# Editing a helical minibinder against a nuclease

Target nuclease: MLENKFKQGLTKELKERFPGCVVVHLDPNEVQGHPDLLVLYGSTWAALEGKRSANAPYRPNQDYYVRQMNEMSFAAFIYPENKEEVLNAMERSFQARGTARLSGRK

Starting binder: QSAAQIRIEILEKQLEKTLKRIKKRRRQLREAEDNGDSPEIIDRLSRKFMEALRQLNDVLAALEEARAMA

Predicted starting complex, target first:
Amino acid sequence: MLENKFKQGLTKELKERFPGCVVVHLDPNEVQGHPDLLVLYGSTWAALEGKRSANAPYRPNQDYYVRQMNEMSFAAFIYPENKEEVLNAMERSFQARGTARLSGRK
Amino acid sequence: QSAAQIRIEILEKQLEKTLKRIKKRRRQLREAEDNGDSPEIIDRLSRKFMEALRQLNDVLAALEEARAMA
Repeated sequence: MLENKFKQGLTKELKERFPGCVVVHLDPNEVQGHPDLLVLYGSTWAALEGKRSANAPYRPNQDYYVRQMNEMSFAAFIYPENKEEVLNAMERSFQARGTARLSGRK
Repeated sequence: QSAAQIRIEILEKQLEKTLKRIKKRRRQLREAEDNGDSPEIIDRLSRKFMEALRQLNDVLAALEEARAMA
């Protein structure tokens, strides 16, 4: 499956799972490593860094950036094999951050 | 239109500007990595990208408060 087909299906699934979310494409011109998505949901956001598969290589700095973004909110590498796990974790993060946003941070 | 609705409109415009800044900072960071720029340049651009994400947090929180009061 081409990465673009996964990205298109992912956007549809995000909107179904998180009604009212806004999906922002951060870098559509990237030659490799799409999708690069920022999802807004209520008062929270999540960043998803797409890979073709679990074994697809990424730049060393992408792992660092995902860790940094995950300290602020939710961020993860996403690919077909882990999609459901990531979406479940993202849902838990949205619920937890929506509840605790005004009282404290992780 | 109410005061709460006016505030929501202002914050929605601020959200749009913040999203544009995030896209710009992400692009600048990616270009610097692709060009093999110095670690100092990449670190500065990474901080600016993270700063833009912090601004997003603030705007989204303010919008939630404004919408709850509307």

All structures and binding outcomes here come from computation, and none has been measured.

## Round 1: R26L

Binder R26, on helix 1, forms salt bridges with target D36 and E49. Bottom line on R26L: predicted binding is unaffected, so the starting design remains the incumbent. The leucine and binder K23 both settle against the target's own L26, and that packing may offset the lost charge pairing.

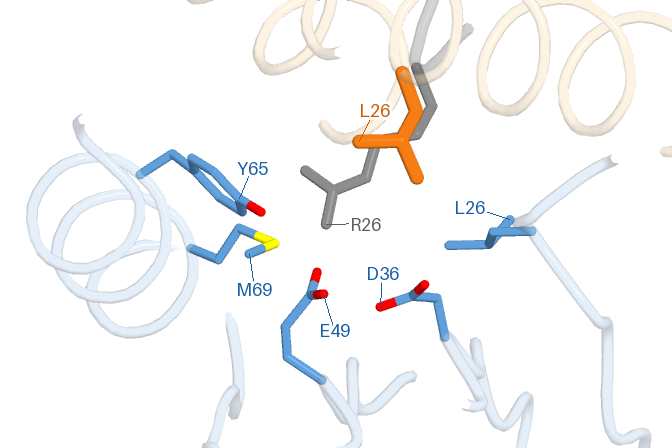
R26L near target L26, D36 and E49, with the old side chain gray, the new one orange and target residues blue. The close-ups each come from a single predicted structure, whose polar contacts are dashed; the discussion ignores those that don't recur across predictions.

## Round 2: M50Q

On helix 2, binder M50 lies against target Y65, Q68, M69 and M72. Against the incumbent, M50Q is predicted to bind about equally well, and it is not kept. Glutamine touches only Q68, while binder E64 reaches target R101. The contacts don't clearly explain why losing so much packing is tolerated.

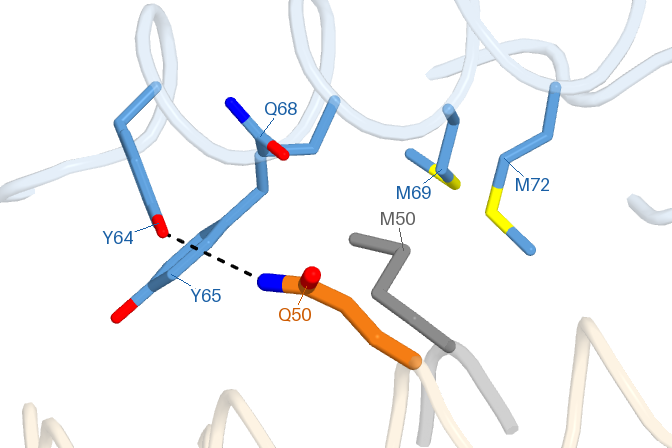
M50Q with target Y65, Q68, M69 and M72.

## Round 3: L60D

Binder L60, further along helix 2, rests on target S43, T44 and W45. For the L60D variant, binding probably stays about the same, and the incumbent stands. Aspartate keeps only S43, and binder L19 and L56 slip off target V24 and L40, respectively. These losses leave the neutral result unexplained.

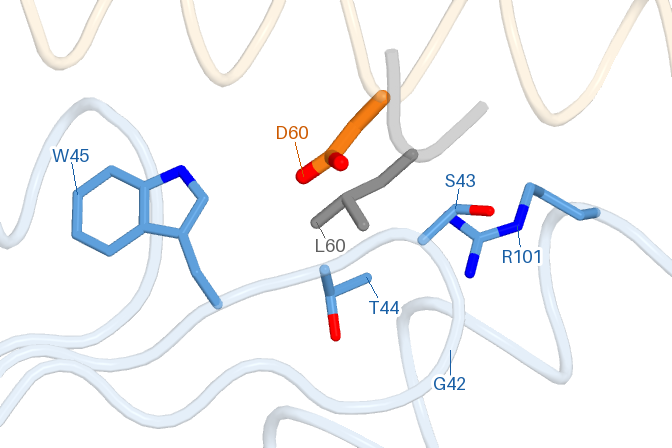
L60D beside target S43, T44 and W45.

## Round 4: N57H

Binder N57, on helix 2, touches target W45 and hydrogen-bonds to it. Bottom line on N57H: predicted binding improves, making this the new incumbent. Histidine preserves the hydrogen bond and leans on target M72, although binder L60 loses target T44. The ring probably helps by combining a polar partner for tryptophan with a flat face for methionine.

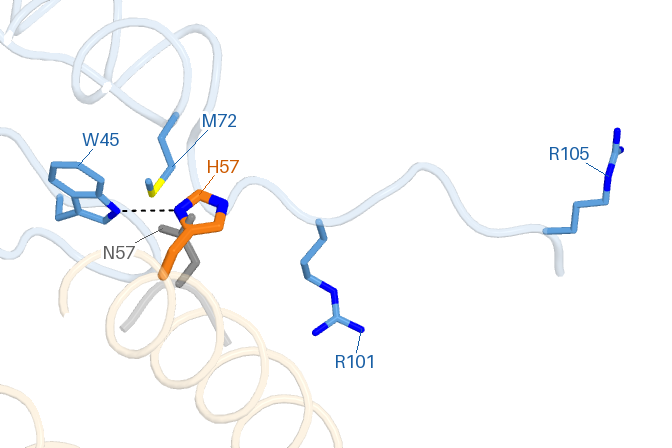
N57H with target W45 and M72.

## Round 5: L29F

Binder L29, on helix 1, sits against target Y65. L29F is predicted to leave binding essentially where the incumbent has it, so leucine stays. Phenylalanine also meets Y65, and binder S46 joins it, but binder R30 and E33 lose their hydrogen bonds to that tyrosine. Extra packing and lost polar contacts may cancel out.

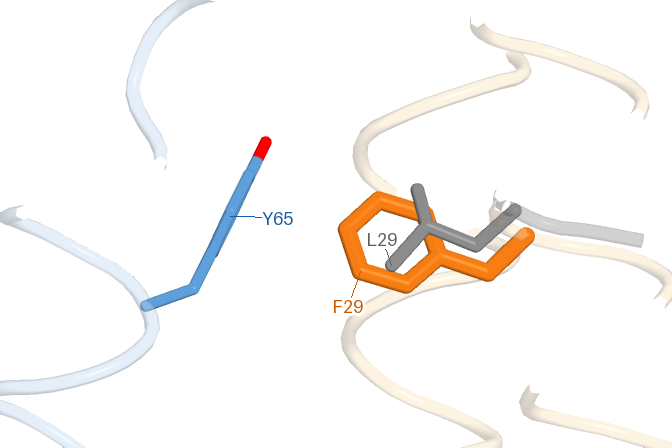
L29F next to target Y65.

## Round 6: M50S

In the incumbent, binder M50 contacts target Q68 and M69. With M50S, binding probably deteriorates, and the replacement is dropped. Serine touches Q68 alone. Glutamine did the same without a penalty in the starting design, so the problem may be serine's small size more than its polarity.

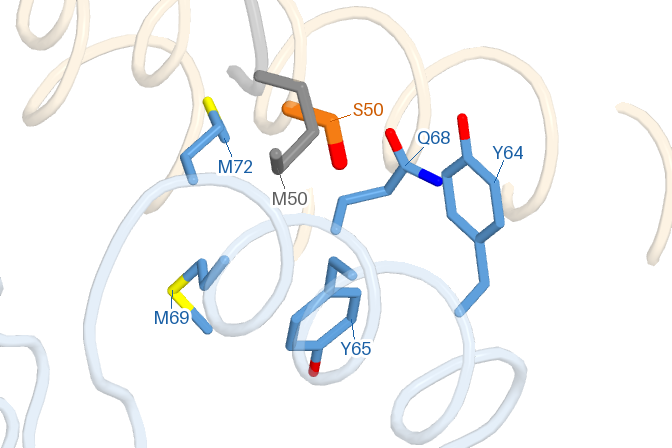
M50S with target Q68 and M69.

## Round 7: L60E

Binder L60 now rests on target S43 and W45. Bottom line on L60E: much poorer predicted binding, so it is discarded. Glutamate retains S43 but leaves W45. Putting a charge in place of greasy contact with tryptophan is plausibly costly, yet aspartate was tolerated before N57H. Side-chain length or the changed background may matter.

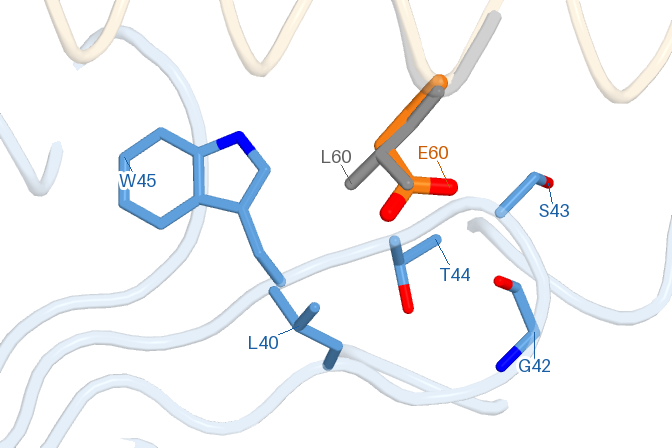
L60E beside target S43 and W45.

## Round 8: E33I

Binder E33, on helix 1, touches target R59 and P60, forming a salt bridge with R59 and a hydrogen bond with Y65. Against the incumbent, E33I is predicted to be a poorer binder and is not adopted. Isoleucine still touches R59 and makes a backbone hydrogen bond to it, but cannot replace the carboxylate's interactions. Binder R30 also loses its bonds to target E49 and Y65, suggesting an interdependent polar network.

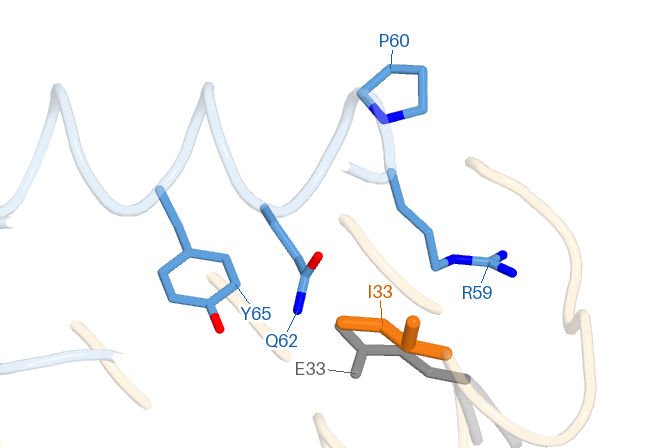
E33I with target R59, P60 and Y65.

## Round 9: L15S

Binder L15, on helix 1, has no consistent contact with the target. For L15S, binding probably persists unchanged, and the incumbent holds. Serine makes no lasting contact either. Packing shifts elsewhere: binder F49 gains target L26, L53 trades target M72 for L38, and binder L56 leaves target L38 and L40. Position 15 seems to contribute little directly.

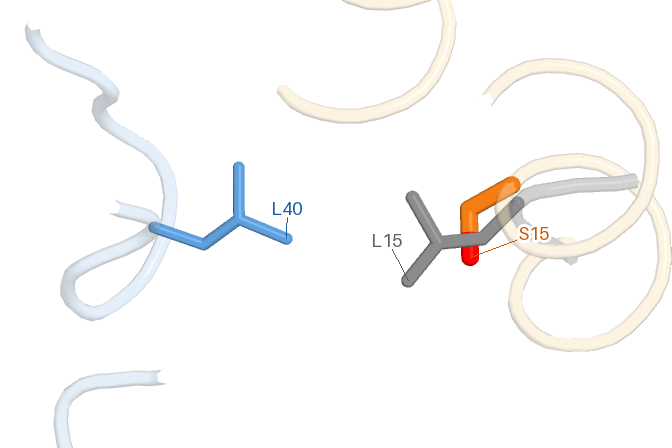
L15S near target L40.

## Round 10: L60Q

This replacement again removes the binder leucine lying on target S43 and W45. Bottom line on L60Q: predicted binding falls sharply, and L60 stays. Glutamine touches target L40 and S43 and hydrogen-bonds to the backbone of G42 and T44, but W45 contact is gone and binder H57 leaves target M72. Since glutamine is neutral, charge alone cannot explain this position. With H57 present, nonpolar contact with W45 appears more valuable than new hydrogen bonds.

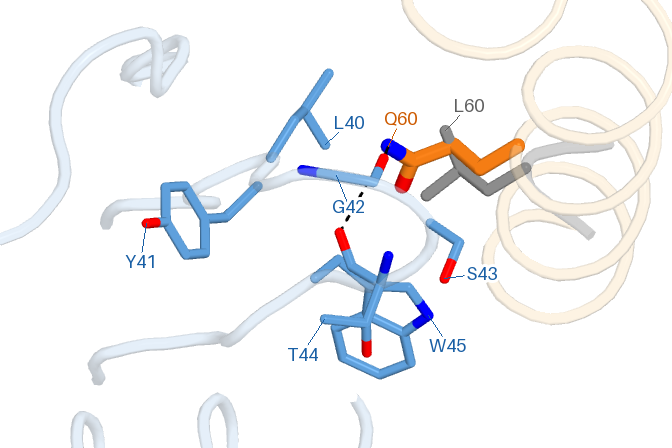
L60Q with target L40, G42, S43, T44 and W45.

## Round 11: M50L

Binder M50 still contacts target Q68 and M69. Against the incumbent, M50L is predicted to bind better, and it takes over as the incumbent. Leucine gives up M69 but nestles against target Y64, Y65 and Q68, while binder S46 gains a hydrogen bond to target N61. A branched, nonpolar side chain likely fits the tyrosine pair better than flexible methionine does.

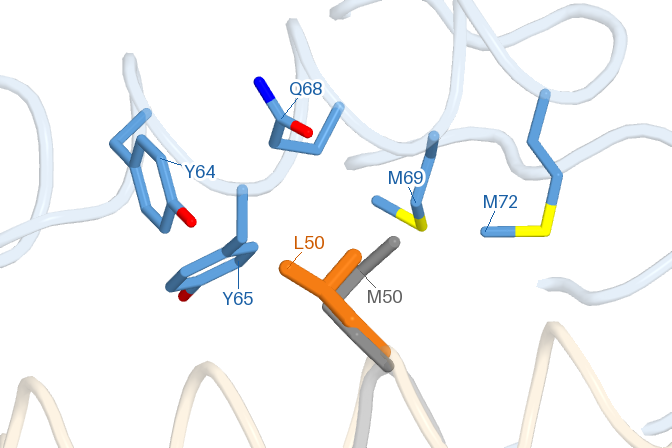
M50L with target Y64, Y65, Q68 and M69.

## Round 12: E33A

Binder E33 continues to engage target R59, P60 and Y65. With E33A, binding probably weakens, so glutamate is retained. Alanine makes no stable contact. Binder L29 leaves target Y65, and the salt bridges from binder R26 to target E49 and binder R30 to target D36 break. New contacts from binder I22 and R26 to the target loop at L26, D27 and N29 apparently cannot compensate.

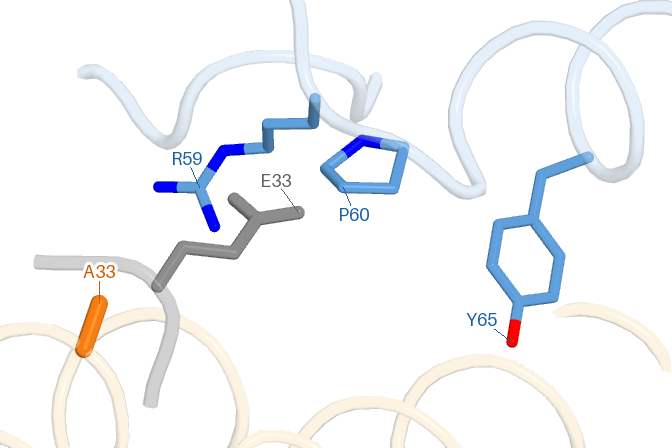
E33A near target R59, P60 and Y65.

## Round 13: R30L

Binder R30, on helix 1, forms salt bridges with target D27 and D36 while lying against the like-charged R59. Bottom line on R30L: far poorer predicted binding, and the incumbent is unchanged. Leucine touches R59 and makes a backbone hydrogen bond to it, but both salt bridges vanish, and binder E33 loses target P60 and Y65. Pairing with the aspartates likely outweighs any repulsion from R59.

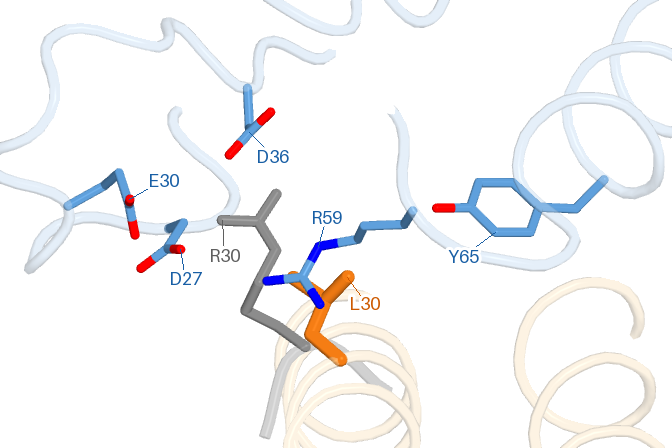
R30L with target D27, D36 and R59.

## Round 14: L50A

Binder L50 sits against target Y64, Y65 and Q68. Relative to the incumbent, L50A is predicted to be a much poorer binder and is set aside. Alanine reaches only Q68. Binder F49 picks up target Y65, but binder E33 loses its hydrogen bond there and L53 leaves target M72. As with serine, the side chain is probably too small to fill the site.

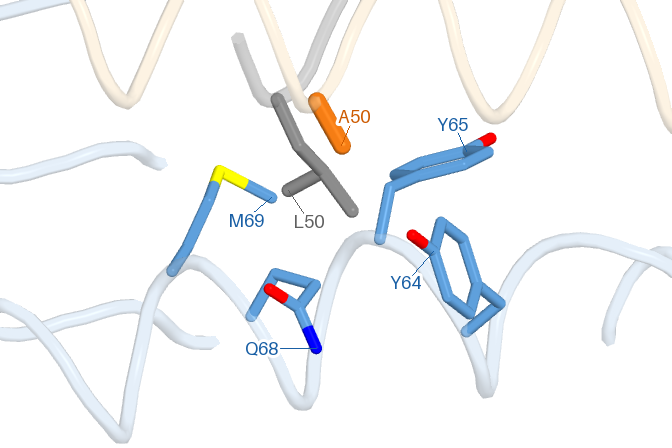
L50A with target Y64, Y65 and Q68.

## Round 15: R26L

The replacement from round 1 returns, now alongside H57 and L50. Here binder R26 touches target L26 and forms salt bridges with D36 and E49. For this variant, binding probably deteriorates, so arginine stays. Leucine touches target L26 and D36 with no charge to offer, and binder I22 moves from target L38 to L26. The salt bridges may matter more in this background, a reminder that a neutral result need not transfer between designs.

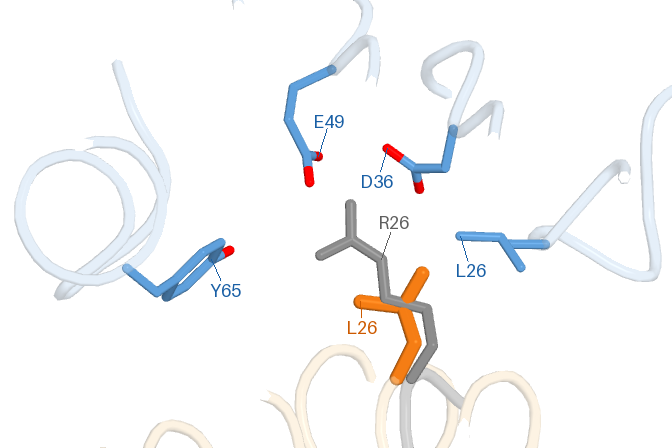
R26L with target L26, D36 and E49.

## Round 16: E33D

This replacement shortens binder E33, the partner of target R59, P60 and Y65, while preserving its charge. Bottom line on E33D: poorer predicted binding, and it is not carried forward. Aspartate touches target V31 instead, and neighboring contacts rearrange just as they did with alanine. The position appears to need glutamate's reach as well as its charge.

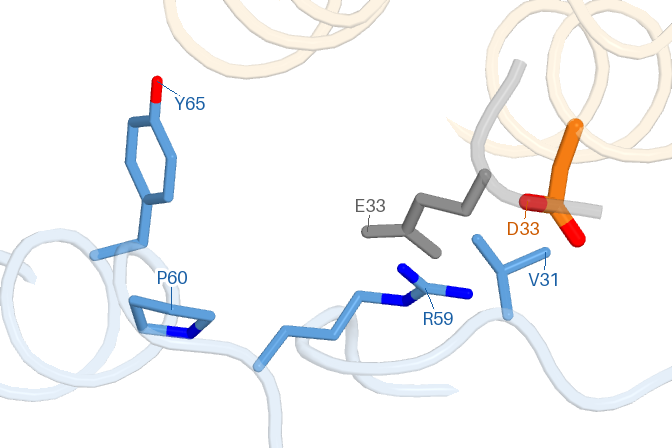
E33D with target V31, R59, P60 and Y65.

## Round 17: A68V

Binder A68, near the end of helix 2, makes no lasting target contact. A68V is predicted to match the incumbent, which stays in place. Valine does not engage the target either, and binder E64 loses its hydrogen bond to target S43. The added bulk seems to have nothing to press against.

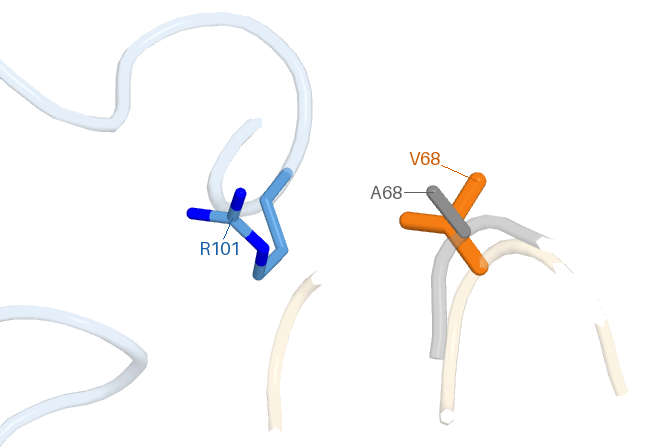
A68V near target R101.

## Round 18: D43N

Binder D43, on helix 2, only grazes target N61 and Y64. With D43N, binding probably stays much the same, and the replacement is not kept. Asparagine just brushes N61, suggesting that charge matters little at this edge.

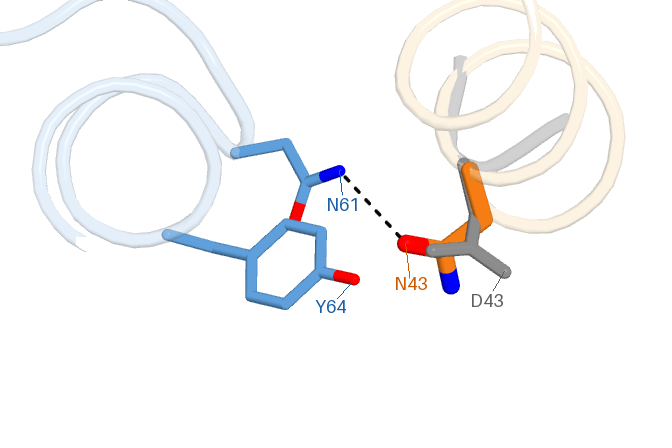
D43N beside target N61 and Y64.

## The final design

The best design carries N57H and M50L. It is predicted to bind far better than the starting design, with a confidently modelled interface.

Final binder: QSAAQIRIEILEKQLEKTLKRIKKRRRQLREAEDNGDSPEIIDRLSRKFLEALRQLHDVLAALEEARAMA

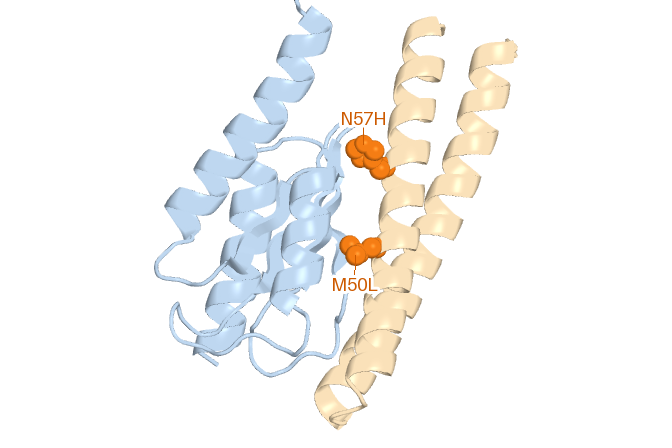
The final complex, with the target pale blue, the binder pale orange and the changed side chains as orange spheres.

## What this target wants

On helix 1, the predictions favor long, charged side chains: R30 for target D27 and D36, R26 for target D36 and E49, and E33 for target R59 and Y65. Leucine in place of either arginine, or isoleucine, alanine or aspartate at 33, lowers predicted binding in the final background.

On helix 2, they favor leucine at 50 against target Y64, Y65 and Q68, histidine at 57 between target W45 and M72, and leucine at 60 on W45. Binder L19, I22, F49, L53 and L56 supply further nonpolar packing, though they were never replaced. Positions 15, 43 and 68 tolerate the replacements tried, as does 29 with phenylalanine. Beyond preserving the helix 1 charges, the predictions favor avoiding small side chains at 50 and, with H57 in place, glutamate or glutamine at 60.